# Designing a minibinder against a PemK/MazF family toxin

The target is a bacterial toxin of the PemK/MazF family, part of a type II toxin-antitoxin system. The site combines strands and loops, with nonpolar side chains lying close to several lysines and arginines. All structures and outcomes here are computed rather than measured, so experiments could show different effects on binding.

Target sequence: MSIYKQRDIVLVPFPFSDLSGRKVRPVLILSNDSYNQRSADVIVCGLTTNLKPTPYSIIIDVTDVEQVGTLRHRSKIKVDAIASLEQSILIKRIARLKASVFEQVLAMLYRLIEPSSN

Starting binder, 79 residues: EKDLQEYRSKKDDSAIILFEKDGFYWALVIFSKEHARKLGDPDLTYLVVEAKSLEEAKNLAFKAFGGELSEEDFEFFEL

Every substitution is made in the binder. Each candidate is built from the running best, initially the starting design, and compared with it.

## The loops and their neighbouring strands

The first candidate changes phenylalanine 19 to tyrosine and aspartate 43 to leucine. Phe19, in the second strand, rests against target Lys92, while Asp43, in a loop, lies against target Asn50. The pair ranks lower and is dropped. Both new side chains keep the same partners, but the binder's Glu1 loses its hydrogen bond to the backbone of target Arg93 and forms a salt bridge with Lys92. Leucine may suit the polar Asn50 poorly, though the two effects cannot be separated.

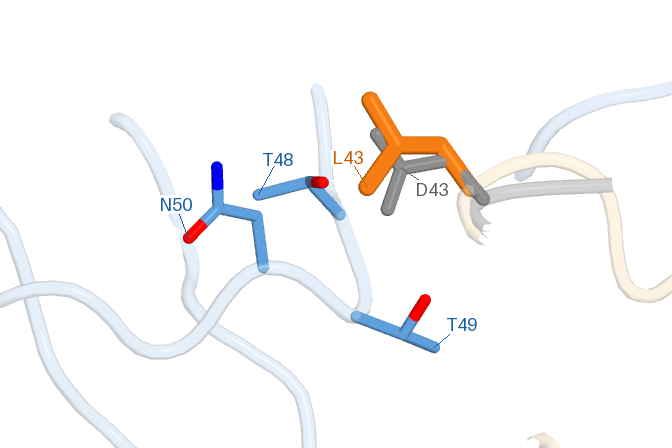
Aspartate 43 to leucine near target Thr48, Thr49 and Asn50, with the old side chain gray, the new one orange and target residues blue. Here and below, any dashes link polar atoms that lie close in one sampled model; some don't hold up in repeat predictions, and the text doesn't count them.

Next comes aspartate 13 to alanine, at a loop position that hydrogen-bonds to target His73. The ranking holds about level, and Asp13 stays. Alanine gives up the bond and only grazes target Arg72, which suggests that the bond contributes little.

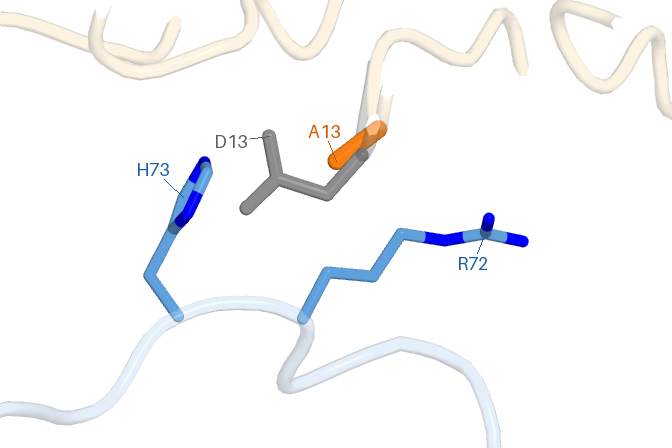
Aspartate 13 to alanine beside target Arg72 and His73.

Leucine 44 to asparagine is combined with leucine 47 to glutamine. Leu44, in a loop, touches target Lys23, and Leu47, in the fourth strand, touches both Arg22 and Lys23. This candidate ranks higher and becomes the running best. The new residues make only light contact, Asn44 with target Phe14 and Lys23, and Gln47 with Gly21, Arg22 and Val24. The binder's Asp43 also gains a hydrogen bond to target Thr49. Polar amides may suit this charged loop better than leucines, but neither substitution can be credited alone.

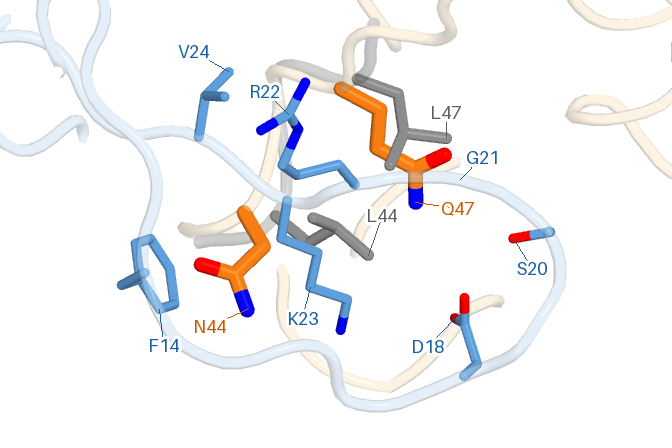
Leucine 44 to asparagine and leucine 47 to glutamine near target Phe14, Arg22, Lys23 and Val24.

## The first and fourth strands

Glutamate 6 to methionine alters a first-strand residue that forms a salt bridge with target Arg72. The candidate ranks far lower and is discarded. The prediction no longer settles on a reliable placement for the binder, so methionine's contacts are unknown. The charge pair probably helps to position the binder, a job that a neutral side chain cannot take over.

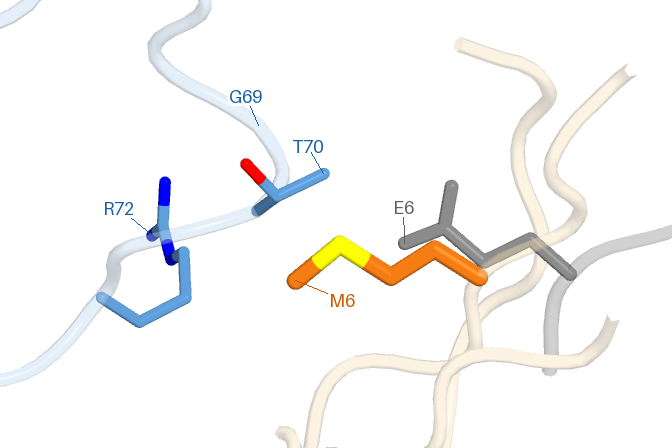
Glutamate 6 to methionine near target Gly69, Thr70 and Arg72.

The following candidate carries threonine 45 to leucine and tyrosine 46 to isoleucine. Thr45, in a loop, touches target His73. Tyr46, in the fourth strand, lies against target Leu11, Val24, Pro26 and Ile94, and makes a backbone hydrogen bond with Val24. Together the substitutions rank far lower, and neither is kept. Leu45 reaches target Thr49 as well as His73, but Ile46 loses Pro26, Ile94 and the backbone bond. The binder's Lys33 and Asp43 also lose hydrogen bonds to Thr49. Isoleucine is plausibly too short to cover the nonpolar patch, although Leu45 may share the blame.

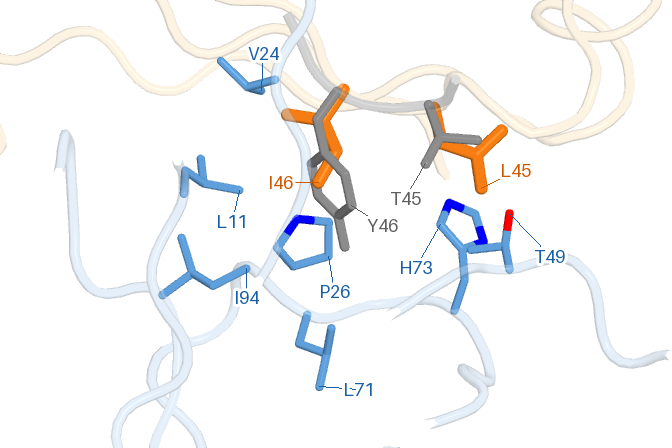
Threonine 45 to leucine and tyrosine 46 to isoleucine among target Leu11, Val24, Pro26, Thr49, His73 and Ile94.

Glutamine 47 to glutamate puts a negative charge where the binder brushes target Gly21, Arg22 and Val24. There is no appreciable change in rank, so Gln47 remains. Glutamate settles against target Lys23 without forming a salt bridge. A nearby opposite charge seems to offer little here, perhaps because water competes for both groups.

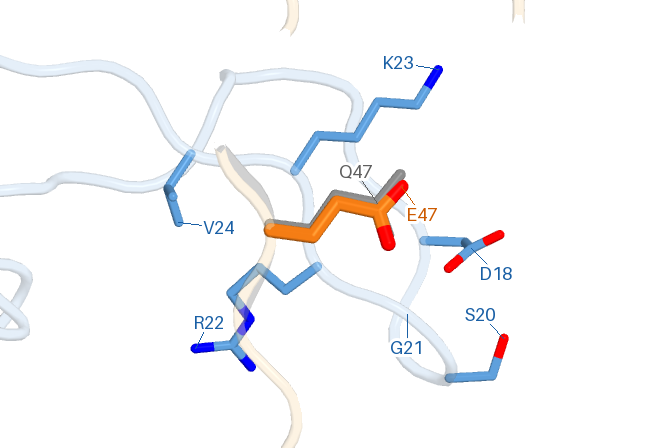
Glutamine 47 to glutamate beside target Gly21, Arg22, Lys23 and Val24.

## The loop at position 13 and the amino terminus

Aspartate 13 to isoleucine revisits the loop residue that hydrogen-bonds to target His73. It ranks higher, and the running best now includes Ile13. Isoleucine nestles against target Arg72 and His73, and its backbone hydrogen-bonds to Arg72, while the binder loses some contact with target Thr49. Since alanine made no real difference, the gain probably comes from added packing rather than from removing the charge. Arginine's long hydrocarbon stem can make a good partner for a nonpolar side chain.

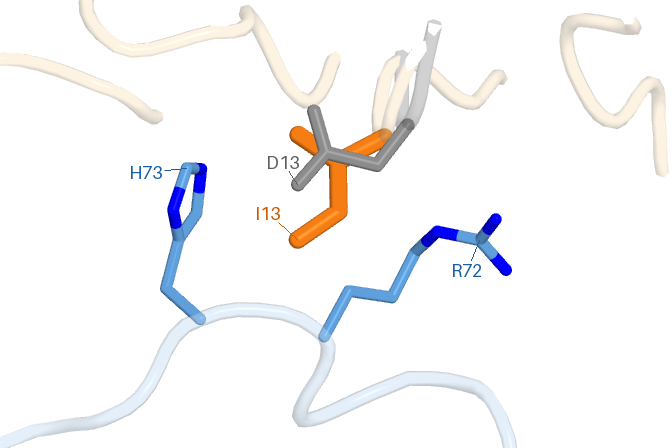
Aspartate 13 to isoleucine beside target Arg72 and His73.

Isoleucine 13 to phenylalanine then places a ring at this contact with target Arg72 and His73. The result ranks lower, leaving Ile13 in place. Phenylalanine keeps the backbone bond and the His73 contact but no longer lies against Arg72, and a new contact between binder Leu28 and target Thr70 does not make up the difference. The position appears to favor a compact, branched shape over sheer bulk.

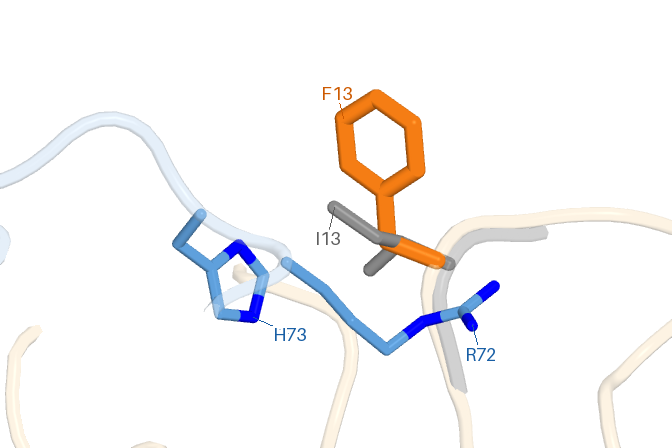
Isoleucine 13 to phenylalanine beside target Arg72 and His73.

At the amino terminus, glutamate 1 to lysine reverses the charge of a residue that touches target Lys92 and hydrogen-bonds to the backbone of Arg93. This candidate ranks lower and is set aside. Lys1 finds no lasting contact with the target, possibly because those basic residues repel it.

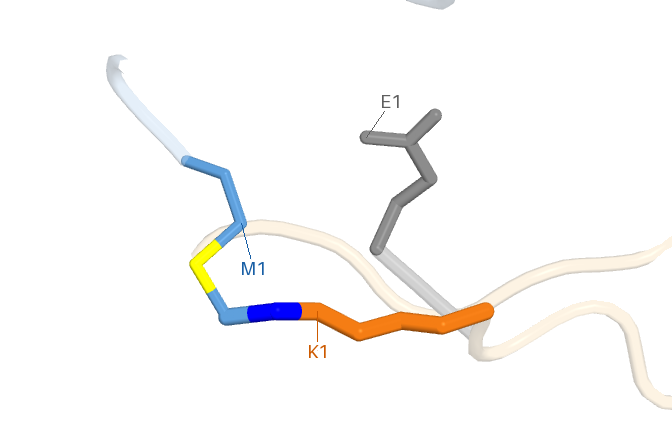
Glutamate 1 to lysine near target Met1, with the old binder laid onto the new pose.

## Around the fourth strand

Serine 32 to threonine arrives with valine 48 to tryptophan. Ser32, in a loop, just reaches target His73. Val48, in the fourth strand, touches target Val24 and makes a backbone hydrogen bond with Arg22. The combination ranks far lower and is not carried forward. Thr32 behaves much like serine, and Trp48 keeps the backbone bond while spreading over target Arg22, Val24 and Ile91. However, the binder's Trp26 loses contact with Ile91, and its Glu1 and Asp43 lose hydrogen bonds to target Arg93 and Asn50. Crowding by the large ring is a likely cause, though it is not tested alone.

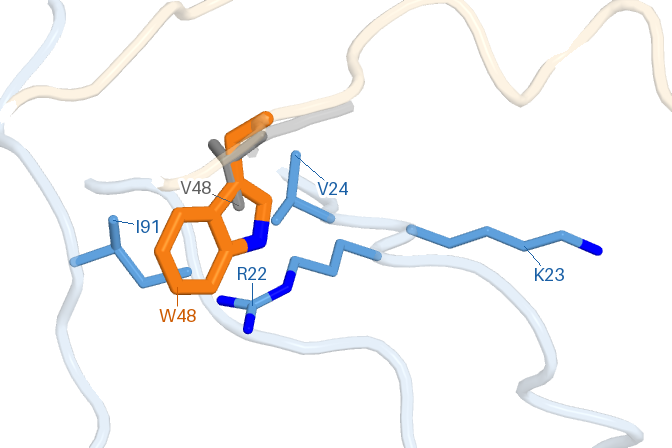
Valine 48 to tryptophan among target Arg22, Lys23, Val24 and Ile91.

Threonine 45 to valine exchanges a hydroxyl for a methyl group in the loop residue touching target His73. The candidate ranks higher and takes over as the running best. Valine has the same partner, so the contacts alone do not explain the gain. A nonpolar group of similar shape may sit more comfortably against the histidine ring. Leucine, tried here earlier alongside another substitution, is nonpolar too, but longer and differently branched.

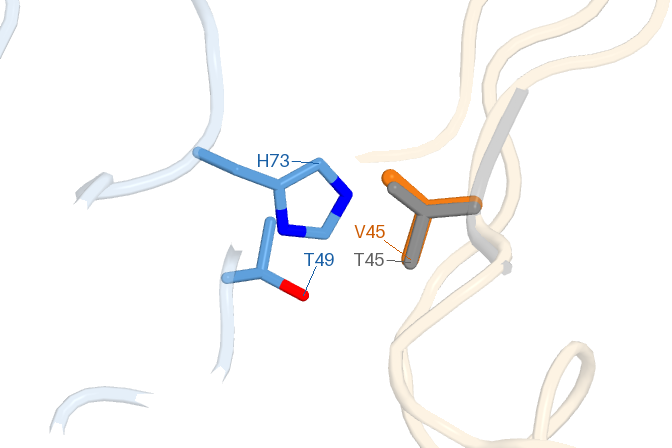
Threonine 45 to valine near target Thr49 and His73.

Another candidate joins phenylalanine 31 to leucine with valine 48 to lysine. Phe31, in the third strand, hydrogen-bonds through its backbone to target His73. Val48 has its backbone bond with target Arg22 and now touches both Val24 and Ile91. The pair ranks far lower and is rejected, with no dependable arrangement predicted for the complex. Lysine would bring a positive charge into a nonpolar contact beside an arginine, which could be costly, but this candidate cannot show which substitution is responsible.

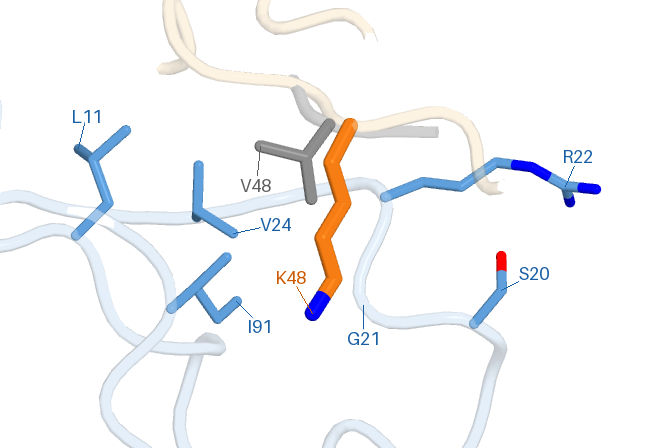
Valine 48 to lysine near target Arg22, Val24 and Ile91, with the variant laid onto the earlier design's pose.

## The amino terminus and the third strand

Glutamate 1 to glutamine neutralizes a side chain that now hydrogen-bonds to target Tyr4, besides contacting Lys92 and the backbone of Arg93. It ranks about the same, and Glu1 is retained. Glutamine keeps the Lys92 and Arg93 contacts but loses Tyr4, and the binder's Lys21 loses its hydrogen bond to the backbone of target Ile91. A negative charge appears unnecessary here.

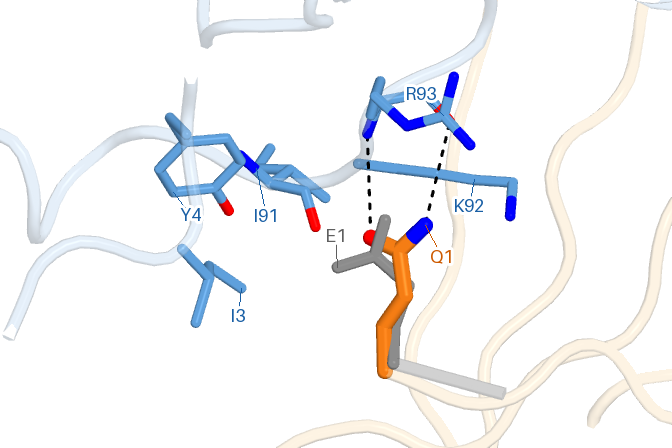
Glutamate 1 to glutamine near target Tyr4, Lys92 and Arg93.

Phenylalanine 31 to leucine is now made alone, at the residue whose backbone bonds to target His73. The rank is essentially unchanged, and the running best keeps Phe31. The bond survives, as is reasonable for a contact that does not use the side chain. This points to Lys48 as the main problem in the earlier pair.

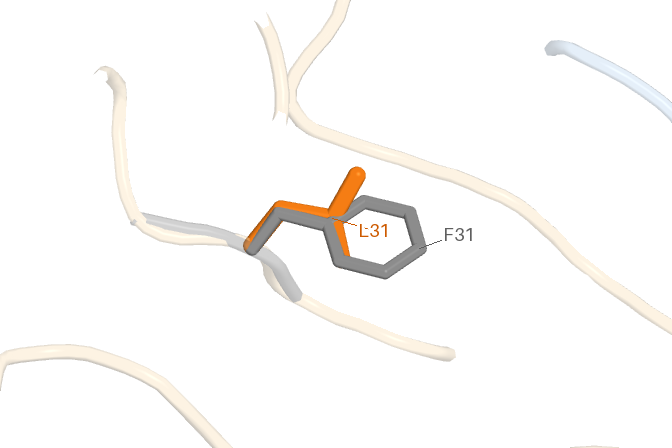
Phenylalanine 31 to leucine, with no target residue close enough to be drawn.

Isoleucine 30 to tyrosine enlarges a third-strand residue lying against target Arg72. This substitution ranks lower and is not adopted. Tyrosine still touches Arg72, but the binder's Tyr46 loses contact with target Val24, and its Glu1 and Lys21 lose hydrogen bonds to target Tyr4 and Ile91. The ring may nudge the binder out of its fit across the site.

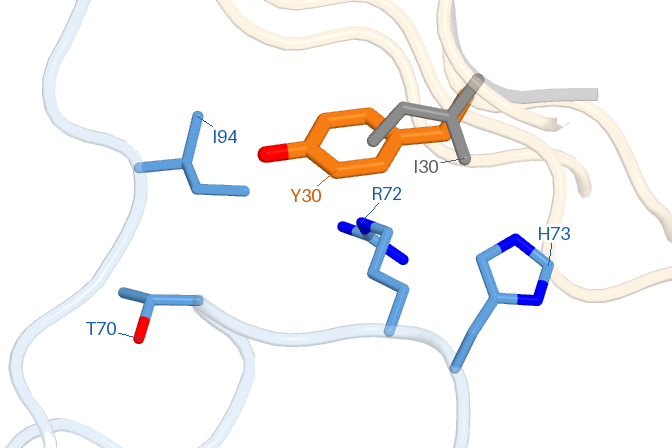
Isoleucine 30 to tyrosine near target Thr70, Arg72, His73 and Ile94.

Glutamate 1 to serine shortens the residue that reaches target Tyr4, Lys92 and Arg93. The two designs rank about equally, so Glu1 stays. Serine only skims Lys92, and the bond from binder Lys21 to target Ile91 is lost again. These contacts seem dispensable, which suggests that lysine's poorer showing came from its positive charge.

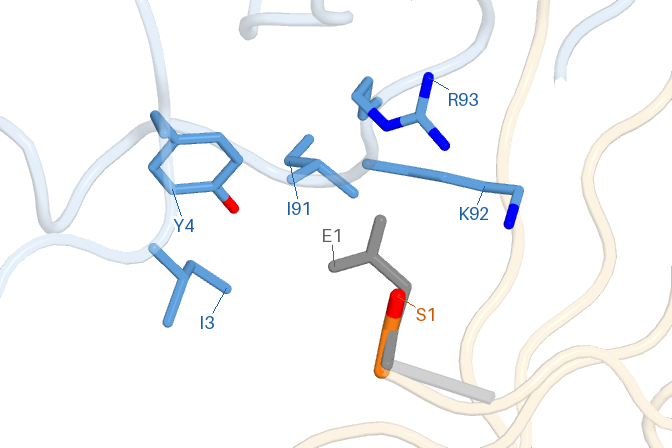
Glutamate 1 to serine near target Tyr4, Lys92 and Arg93.

## The interface as a whole

The best design overall carries aspartate 13 to isoleucine, leucine 44 to asparagine, threonine 45 to valine and leucine 47 to glutamine. It ranks far higher than the starting design, and its interface is predicted with confidence.

Final sequence: EKDLQEYRSKKDISAIILFEKDGFYWALVIFSKEHARKLGDPDNVYQVVEAKSLEEAKNLAFKAFGGELSEEDFEFFEL

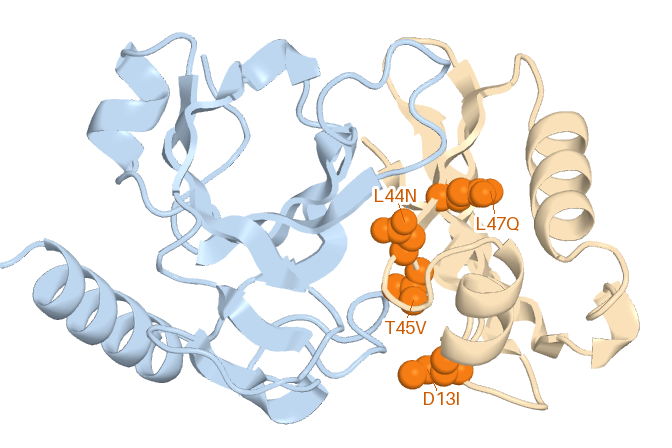
The final complex, with the target pale blue, the binder pale orange and side chains that differ from the start as orange spheres.

Around target Arg72 and His73, the predictions favor a glutamate at binder position 6 for the salt bridge, supported by compact, branched nonpolar residues: isoleucine at 13 and 30 and valine at 45. Aromatic rings at 13 or 30 fare worse, while position 31 contributes through its backbone and accepts leucine as readily as phenylalanine.

Along the binder's fourth strand, they favor keeping Tyr46 over target Leu11, Val24, Pro26 and Ile94, and the small Val48 against Val24 and Ile91, with its backbone bonded to Arg22. Polar residues are preferred to leucines at 44 and 47, at least as a pair, and position 1 accepts an acidic or neutral polar side chain. The predictions argue against losing the charge at 6 or placing lysine at 1 and, on the less direct evidence of paired substitutions, against shrinking 46 or putting a bulky or positively charged residue at 48.